# Shaping a minibinder against Leptospira SixA

## The starting design

The starting design was a helical minibinder of 68 residues, modelled against the putative phosphohistidine phosphatase SixA from Leptospira.

Target sequence: MKEIHLIRHSKSDWSDTHLKDKERPLSKRGRKNARFLGKYVKKVSFVADVALVSPSIRTSETWKILQSFQNITKDTKIISEIYEAEYSDLLGILRSLSSKINSVVLVGHNPGMEDLANYLLLRNNSDSLFEKFPTSSFISLVTEQKDWADLGRQSCRLKRFWVP

Starting binder sequence: NNSLSELLLAAAASPGGRVFTEEDIAEIQRFLKENPDIAAKIARIISPDMSELDRLRFQYYVMKRAQQ

Computed backbone of the complex, before any changes:
């Protein structure tokens, strides 16, 4: 059984108008919520085989805060293609994973993250249960597919749902 | 009933999550009864391994989105 963990970065600080989007740090509220999620991942002893993290500061800082509470994985990769990805790009990244990987964390952005969750869980595109997927959200999907390449529409079930 | 009491205890012990009152749980139950299409959709996607607390969190999230 394979596991897909989706984490939307915590809230950004927009106060400095000179920063490029990728450079925006977490806000005070964003750091607070990332620490709440950190306590949760420690409480549940969350682990995964690999983490794929968008190169933005907000995703990197979120992930660093979580890892300060819990040794989730020793294998963290920065993946440029996650930044502002559509769900189909994220699906392609997941489908390319080695069969030796059984669990993956994606730390990314909306709408790609919520669209991916709806695609993997629901039968029809017109059905949507994940709308306005909040910052600092953590959900886990499970699939019985043996190969990542077989990951497709409605191939997963929801195992975990956490929001601040 | 023991199931409800266990959910309330687990919610109170969970860091960073919403604490659900008995009134919150009753509100969710009414929503699902009044919206059987949504309830069926949720039931179809939930893993057997999903904790009852996480199921409650998800049901609450779906209810609040639908009421907006």
């Amino acid at each position: 059984m394979k596991e897909i963990h989706l984490i939307r970065h915590s809230k950004s600080d927009w106060s400095d108008t000179h920063l490029k989007d990728k450079e925006r740090p977490l806000s005070k509220r964003g750091r607070k919520n990332a620490r709440f999620l950190g306590k949760y991942v420690k409480k549940v002893s969350f682990v995964a085989d690999v983490a794929l993290v968008s190169p933005s500061i907000r995703t990197s800082e979120t992930w660093k805060i979580l890892q300060s509470f819990q040794n989730i994985t020793k294998d963290t990769k920065i993946i440029s293609e996650i930044y502002e990805a559509e769900y189909s790009d994220l699906l392609g990244i997941l489908r390319s994973l080695s069969s030796k990987i059984n669990s993956v964390v994606l730390v990314g952005h909306n709408p790609g993250m919520e669209d991916l969750a709806n695609y993997l869980l629901l039968r029809n595109n017109s059905d949507s249960l994940f709308e306005k997927f909040p910052t600092s959200s953590f959900i886990s999907l499970v699939t019985e597919q043996k190969d990542w390449a077989d990951l497709g529409r409605q191939s997963c079930r929801l195992k975990r749902f956490w929001v601040p | 009933n023991n199931s409800l009491s266990e959910l309330l205890l687990a919610a109170a012990a969970s860091p960073g999550g919403r604490v659900f009152t008995e009134e919150d749980i009753a509100e969710i139950q009414r929503f699902l009864k009044e919206n059987p299409d949504i309830a069926a959709k949720i039931a179809r996607i939930i893993s057997p391994d999903m904790s009852e607390l996480d199921r409650l969190r998800f049901q609450y999230y779906v209810m609040k989105r639908a009421q907006q």

All the structures and binding effects described here were predicted by computer, and none was measured in a laboratory.

The binder lay against the target's last strand and a neighbouring loop. Its Ile45 and Ser47 made backbone hydrogen bonds with target Leu158. From its fourth helix, Phe58 packed on target Leu129, Phe130, Leu158 and Phe161, while Tyr61 and Arg57 covered adjoining aromatic residues. At the edges, binder Lys41 formed a salt bridge with target Asp127, and binder Pro15 rested on target Lys39 and Lys43.

Each variant was built from the best design so far, called the reference, and compared with it. Replacements always refer to the binder.

## I42T, D49E, Y61D and R65Y

With I42T, D49E, Y61D and R65Y, the variant came out far behind in the prediction. No reliable pose emerged, so its contacts could not be read. In the reference, binder Tyr61 had packed on target Phe130 and Phe161, and Arg65 on target Lys132, while Ile42 and Asp49 contributed little contact. A charged aspartate plausibly suited those aromatic rings poorly, though the blame could not be assigned to one replacement.

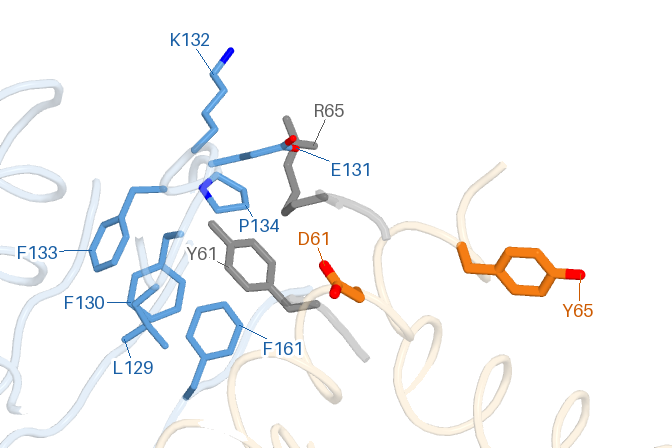
Y61D and R65Y near target Phe130, Lys132 and Phe161, with old side chains gray, new ones orange and target residues blue. Here and below, any dashes link polar atoms that lie close in one sampled model; the discussion ignores those that don't recur across predictions.

## S47Q

S47Q left predicted affinity about level. Like the serine, the glutamine in this binder loop bonded through its backbone to target Leu158 and packed on Lys159, but it also reached Val142 and Arg157. Further contacts appeared elsewhere, including a salt bridge from binder Asp49 to target Lys159, yet they brought no clear advantage.

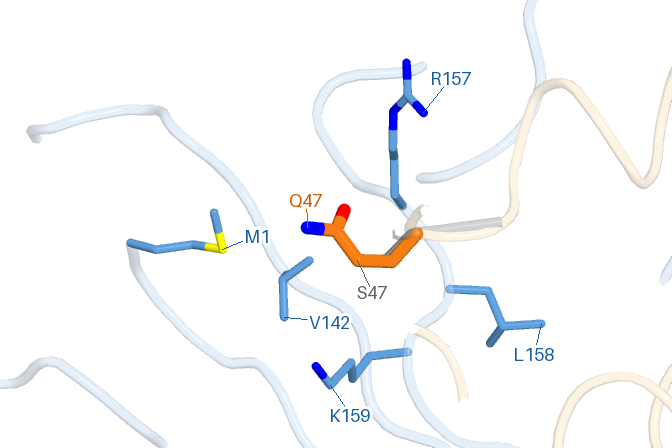
S47Q beside target Val142, Arg157, Leu158 and Lys159.

## F58I

The F58I variant was inferior by the score. Isoleucine still packed on target Phe130, Leu158 and Phe161, but lost Leu129, and a new contact between binder Ile45 and target Phe130 did not make up the difference. Both side chains are hydrophobic, so the likely issue was size and shape: the broad ring spanned a patch that the shorter, branched isoleucine only partly covered.

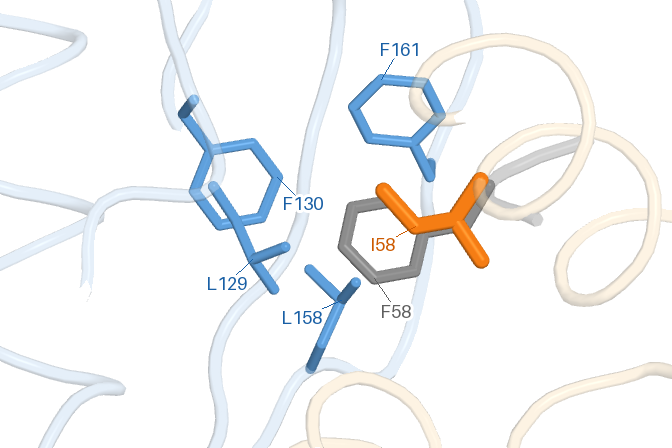
F58I among target Leu129, Phe130, Leu158 and Phe161.

## A10L

A10L made no real difference to the prediction. Neither side chain at this position in the binder's first helix was in steady contact with the target, so the added hydrophobic bulk had no partner there.

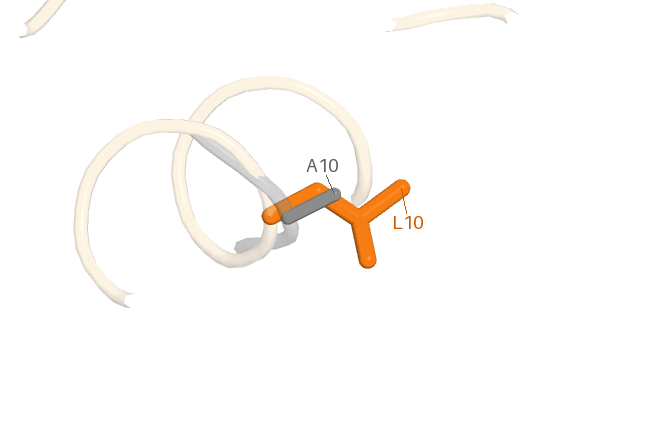
A10L, with no target residue close enough to be drawn.

## K41R, I46T, R57I and R65Q

Predicted affinity fell with K41R, I46T, R57I and R65Q. Binder Arg41 traded the lysine's salt bridge to target Asp127 for hydrogen bonds to the backbone of Asp127 and Ser128. Binder Ile57 kept target Trp162 but lost Phe161, and Gln65 only grazed Lys132. There were gains too: binder Thr46 engaged target Arg157 and Leu158, and binder Asp54 paired with target Arg160. The losses may have outweighed these, but their separate costs were unknown.

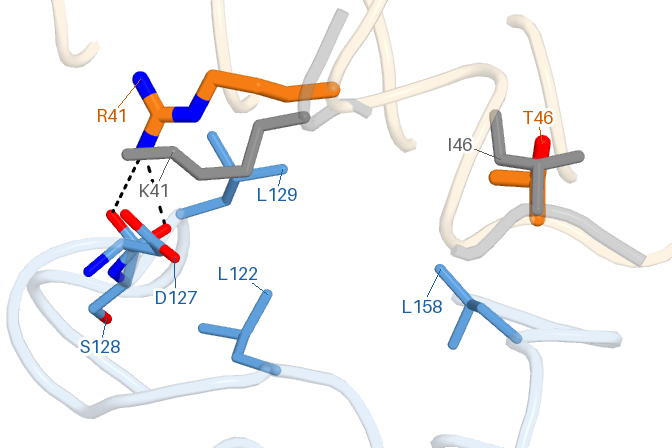
K41R and I46T near target Asp127, Ser128, Leu129 and Leu158.

## I42K, I45N, D54Y and R57E

The combination of I42K, I45N, D54Y and R57E was far inferior by the score and could not be placed confidently on the target. Binder Ile45 had packed on target Leu121, Asp54 on Arg160, and Arg57 on Phe161 and Trp162, whereas Ile42 had no steady partner. Polar replacements for the isoleucines may have disturbed the interface or the binder's own fold, and glutamate is generally a poorer partner for aromatic faces than arginine.

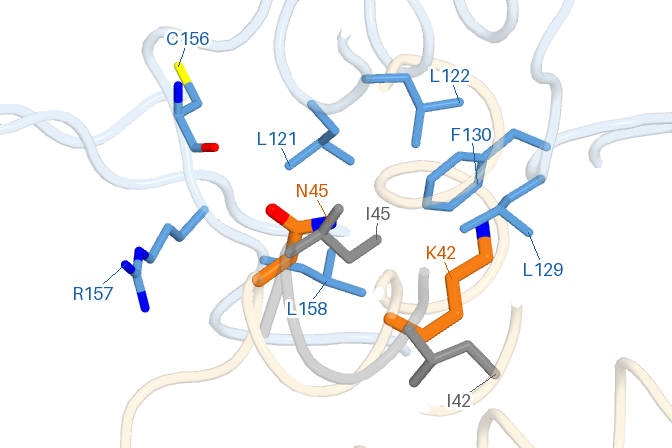
I45N and I42K, laid onto the earlier design's pose, near target Leu121, Leu129 and Leu158.

## V62I

By the score, V62I was on a par with the reference. The extra carbon in the binder's fourth helix turned a glancing touch on target Leu129 into packing, and binder Lys41 gained a hydrogen bond to the backbone of target Asp127. Neither was enough to displace the reference.

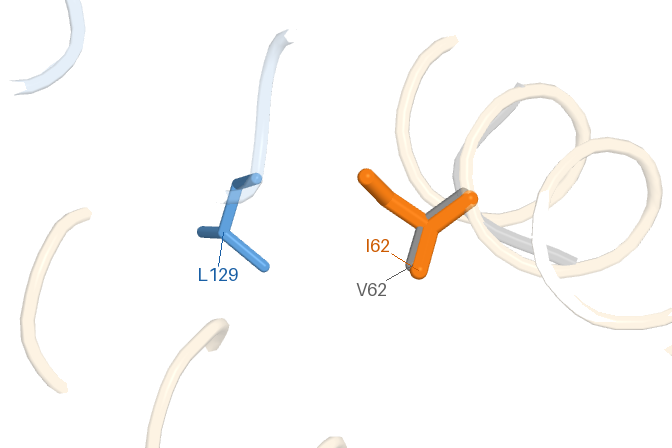
V62I next to target Leu129.

## G16Y, M50E, D54Y and R65W

Predicted affinity fell steeply for G16Y, M50E, D54Y and R65W, and the model found no trustworthy pose. Binder Gly16 had sat in a loop skimming target Phe36 and Trp162, where a tyrosine may have lacked room. Binder Met50 had packed along target Leu158 to Arg160, so glutamate brought charge to a partly hydrophobic spot. Large rings also replaced the binder residues facing target Arg160 and Lys132. Any of these could have contributed.

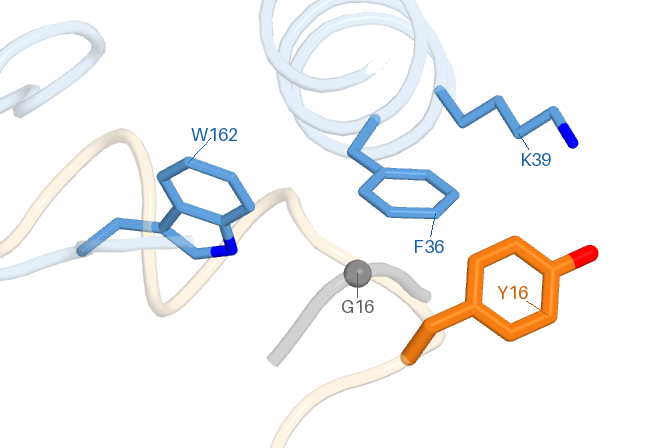
G16Y, laid onto the earlier design's pose, near target Phe36, Lys39 and Trp162.

## P15G, K41R, F58I and Y61Q

P15G, K41R, F58I and Y61Q together finished far behind in the prediction. Binder Gly15 gave up the proline's packing on target Lys39 and Lys43. Binder Arg41 kept the salt bridge to target Asp127, but both it and Ile58 lost Leu129. Binder Gln61 held only target Phe161, losing Phe130 and the bond to Glu131. F58I had been costly alone, and removing a second ring probably thinned the hydrophobic cover further.

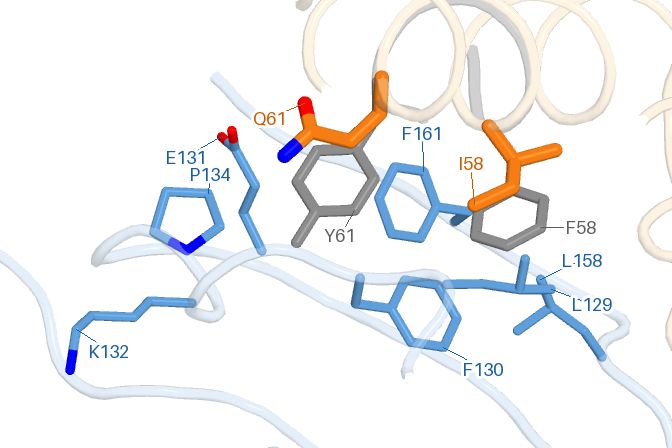
F58I and Y61Q against target Leu129, Phe130, Leu158 and Phe161.

## G17L

With G17L, predicted affinity hardly moved. The glycine in this binder loop had only brushed target Trp162 and Val163, and the leucine found no lasting contact. There had apparently been little to lose.

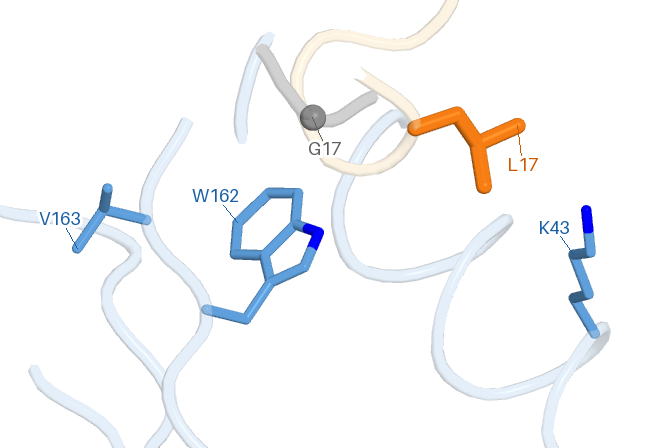
G17L near target Lys43, Trp162 and Val163.

## S14E, G17A, I46Y and M50I

The variant carrying S14E, G17A, I46Y and M50I came out ahead in the prediction and became the reference. Binder Glu14 packed on target Tyr40, where serine had made no steady contact, while Ala17 only grazed Trp162. Binder Tyr46 settled on target Leu158, which the isoleucine had scarcely reached. Binder Ile50 kept target Leu158 and Lys159 but let go of Arg160.

Elsewhere, binder Ile42 packed on target Leu129, Asp49 formed a salt bridge with Lys159, and Asp54 bonded to the backbone of Phe161. Closer hydrophobic packing around Leu158 was a plausible contributor, but no replacement could be credited alone. All four were carried forward.

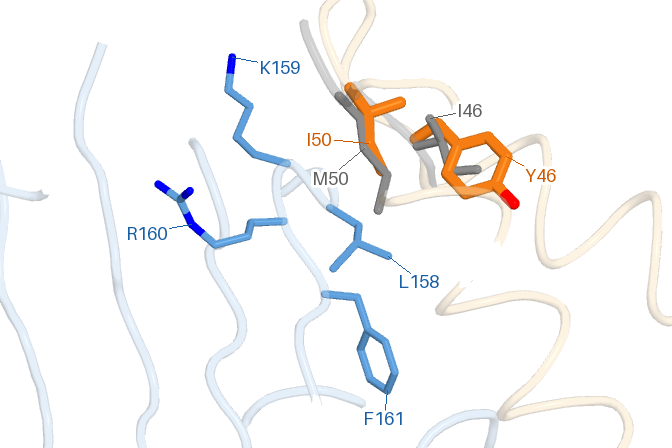
M50I and I46Y beside target Leu158, Lys159, Arg160 and Phe161.

## A11S

Predicted affinity rose with A11S, and this variant became the reference. Neither alanine nor serine at this first-helix position touched the target steadily. The gains lay in the following binder loop, where Glu14 formed a salt bridge with target Lys43, Pro15 packed on Phe36 and Ala17 packed on Trp162. Serine favors helix less than alanine does and may have let the loop settle differently, although the contacts did not establish a mechanism.

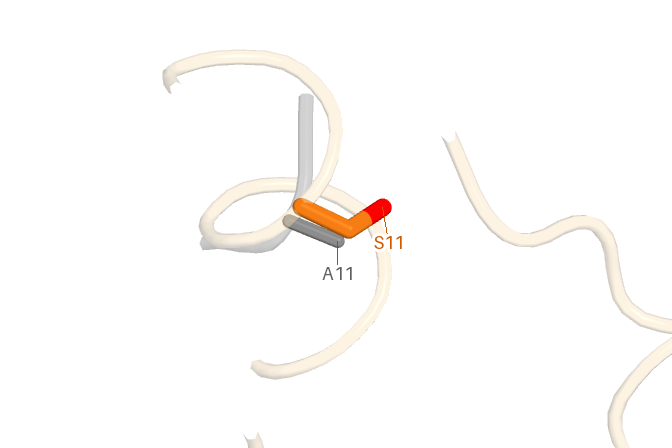
A11S, with no target residue near enough to appear.

## P15Y, R44V, Y61H and R65A

P15Y, R44V, Y61H and R65A gave a variant that was inferior by the score. Binder Tyr15 merely brushed target Phe36, and the salt bridge from binder Glu14 to target Lys43 disappeared. Binder Val44 removed a positive charge near target Arg123 but lost the backbone bond to Arg157. Binder His61 kept the bond to target Glu131 and the packing on Phe161 while losing Phe130, and Ala65 no longer reached Glu131. The cost may have been spread over several of these sites.

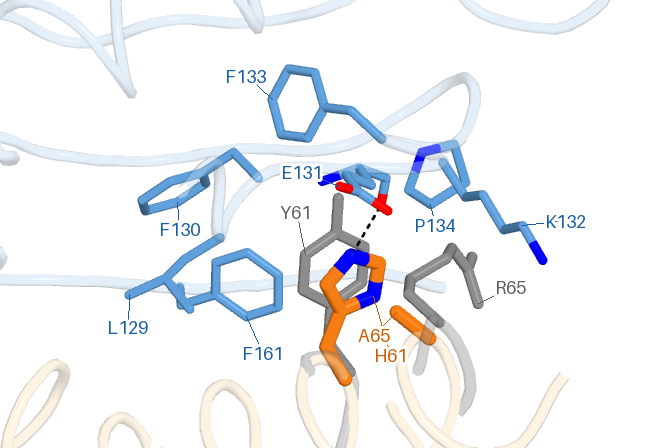
Y61H and R65A near target Phe130, Glu131, Lys132 and Phe161.

## I28V

I28V came out even in the prediction. This position in the binder's second helix had no steady target contact before or after, and the loss of one carbon appeared to be tolerated.

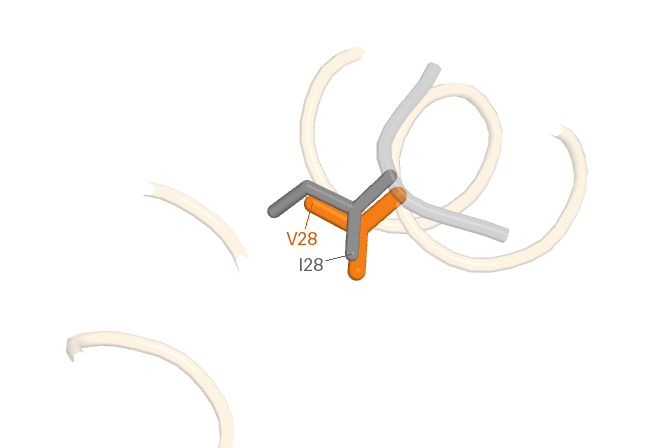
I28V, with no target residue within drawing range.

## L9R

For L9R, predicted affinity was essentially unchanged. Exchanging a hydrophobic side chain for a charged one is a large chemical step, but neither engaged the target from this spot in the binder's first helix.

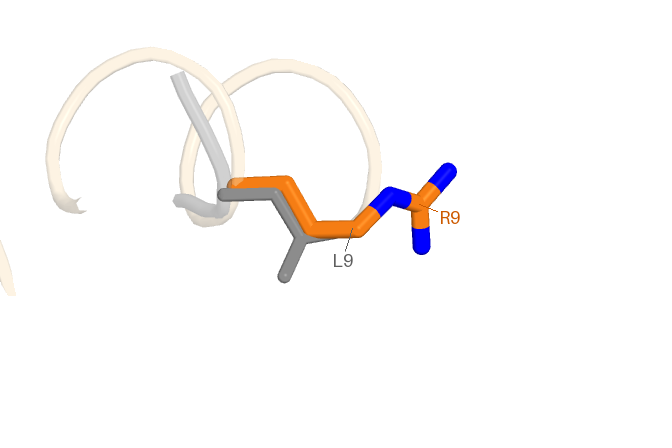
L9R, shown without target residues because none lay close enough.

## I42L, R44I, Y46W and S47A

The set I42L, R44I, Y46W and S47A was neither superior nor inferior by the score, and was not kept. Binder Leu42 still packed on target Leu129, Trp46 on Leu158, and Ala47 on Lys159. Binder Ile44 shed the like-charge pairing with target Arg123 and packed on Leu122, Arg123 and Asn124. Meanwhile, binder Ile45 exchanged packing on target Leu158 for Leu129, and binder Lys41 lost target Leu122. The backbone bonds from binder positions 44 and 47 survived, which may explain the tolerance.

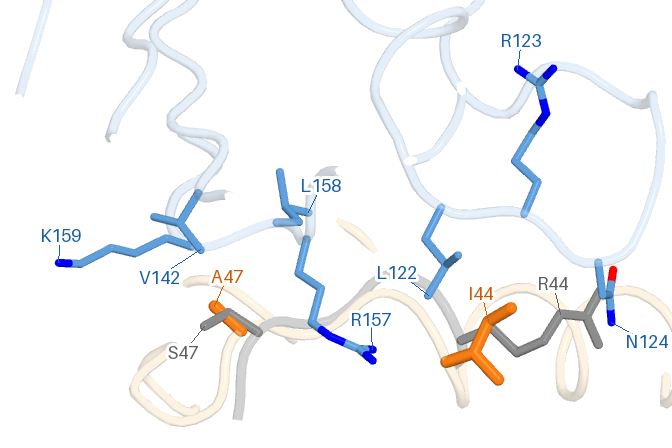
S47A and R44I near target Arg123, Arg157, Leu158 and Lys159.

## L8I

L8I tied, roughly, with the reference in the prediction. It rearranged a hydrophobic side chain in the binder's first helix, and neither form made steady contact with the target.

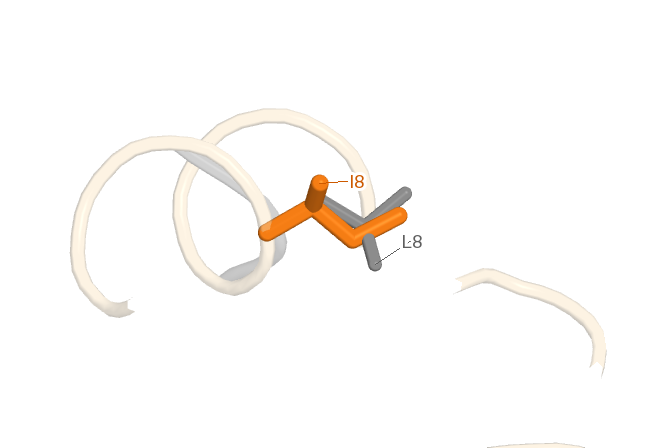
L8I, with no target residue close enough to show.

## Y61F

Predicted affinity held steady with Y61F. Phenylalanine kept the packing on target Phe130 and Phe161 but, lacking a hydroxyl, lost the hydrogen bond to the Glu131 backbone. This suggested that the ring mattered more than the bond. The histidine variant, which kept the bond but lost Phe130, fitted that reading, although it carried other replacements.

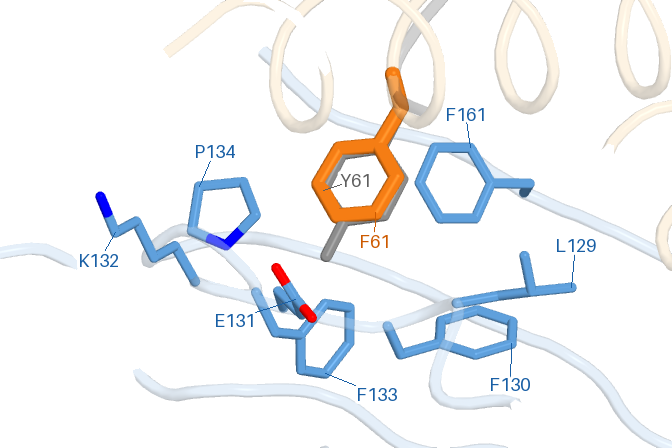
Y61F against target Phe130, Glu131 and Phe161.

## The final design

The best design was the A11S variant, which also carried S14E, G17A, I46Y and M50I. It came out ahead of the start in the prediction, with a confidently modelled interface.

Final binder sequence: NNSLSELLLASAAEPGARVFTEEDIAEIQRFLKENPDIAAKIARIYSPDISELDRLRFQYYVMKRAQQ

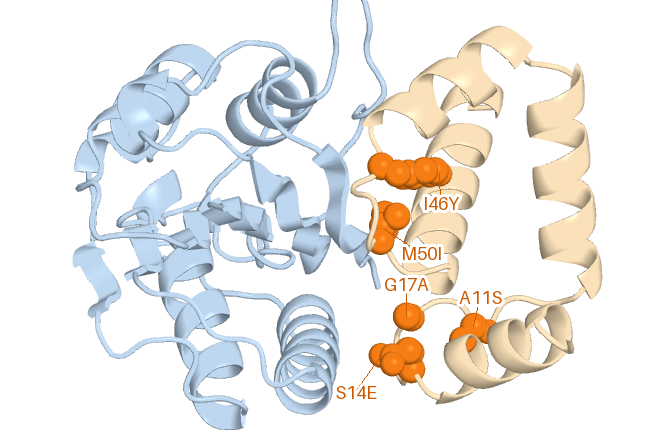
The whole final complex, with the target pale blue, the binder pale orange and the side chains that differ from the start as orange spheres.

## What this target wants from a binder

The predictions favored broad hydrophobic cover of target Leu129, Phe130, Leu158 and Phe161. Phenylalanine at binder position 58 had the most direct support, and either tyrosine or phenylalanine served at 61. Binder Ile42, Ile45, Tyr46, Ile50 and Val62 surrounded this centre, with Arg57 lying on target Phe161 and Trp162.

Along the target strand, the favored design made backbone bonds from binder positions 44, 45 and 47, and serine, glutamine and alanine were all tolerated at 47. At the rim, it paired binder Lys41 with target Asp127, Asp49 with Lys159, and Glu14 with Lys43. With serine at binder position 11, Pro15 and a small Ala17 rested on target Phe36 and Trp162.

The clearest change to avoid was shrinking binder Phe58 to isoleucine. The predictions also disfavored variants with polar residues at binder positions 42, 45 or 50, aspartate, glutamine or histidine at 61, or tyrosine at 16 or 54, although those were tested only in combinations. Added contacts alone did not ensure a rise in predicted affinity, and replacements away from the interface usually changed little.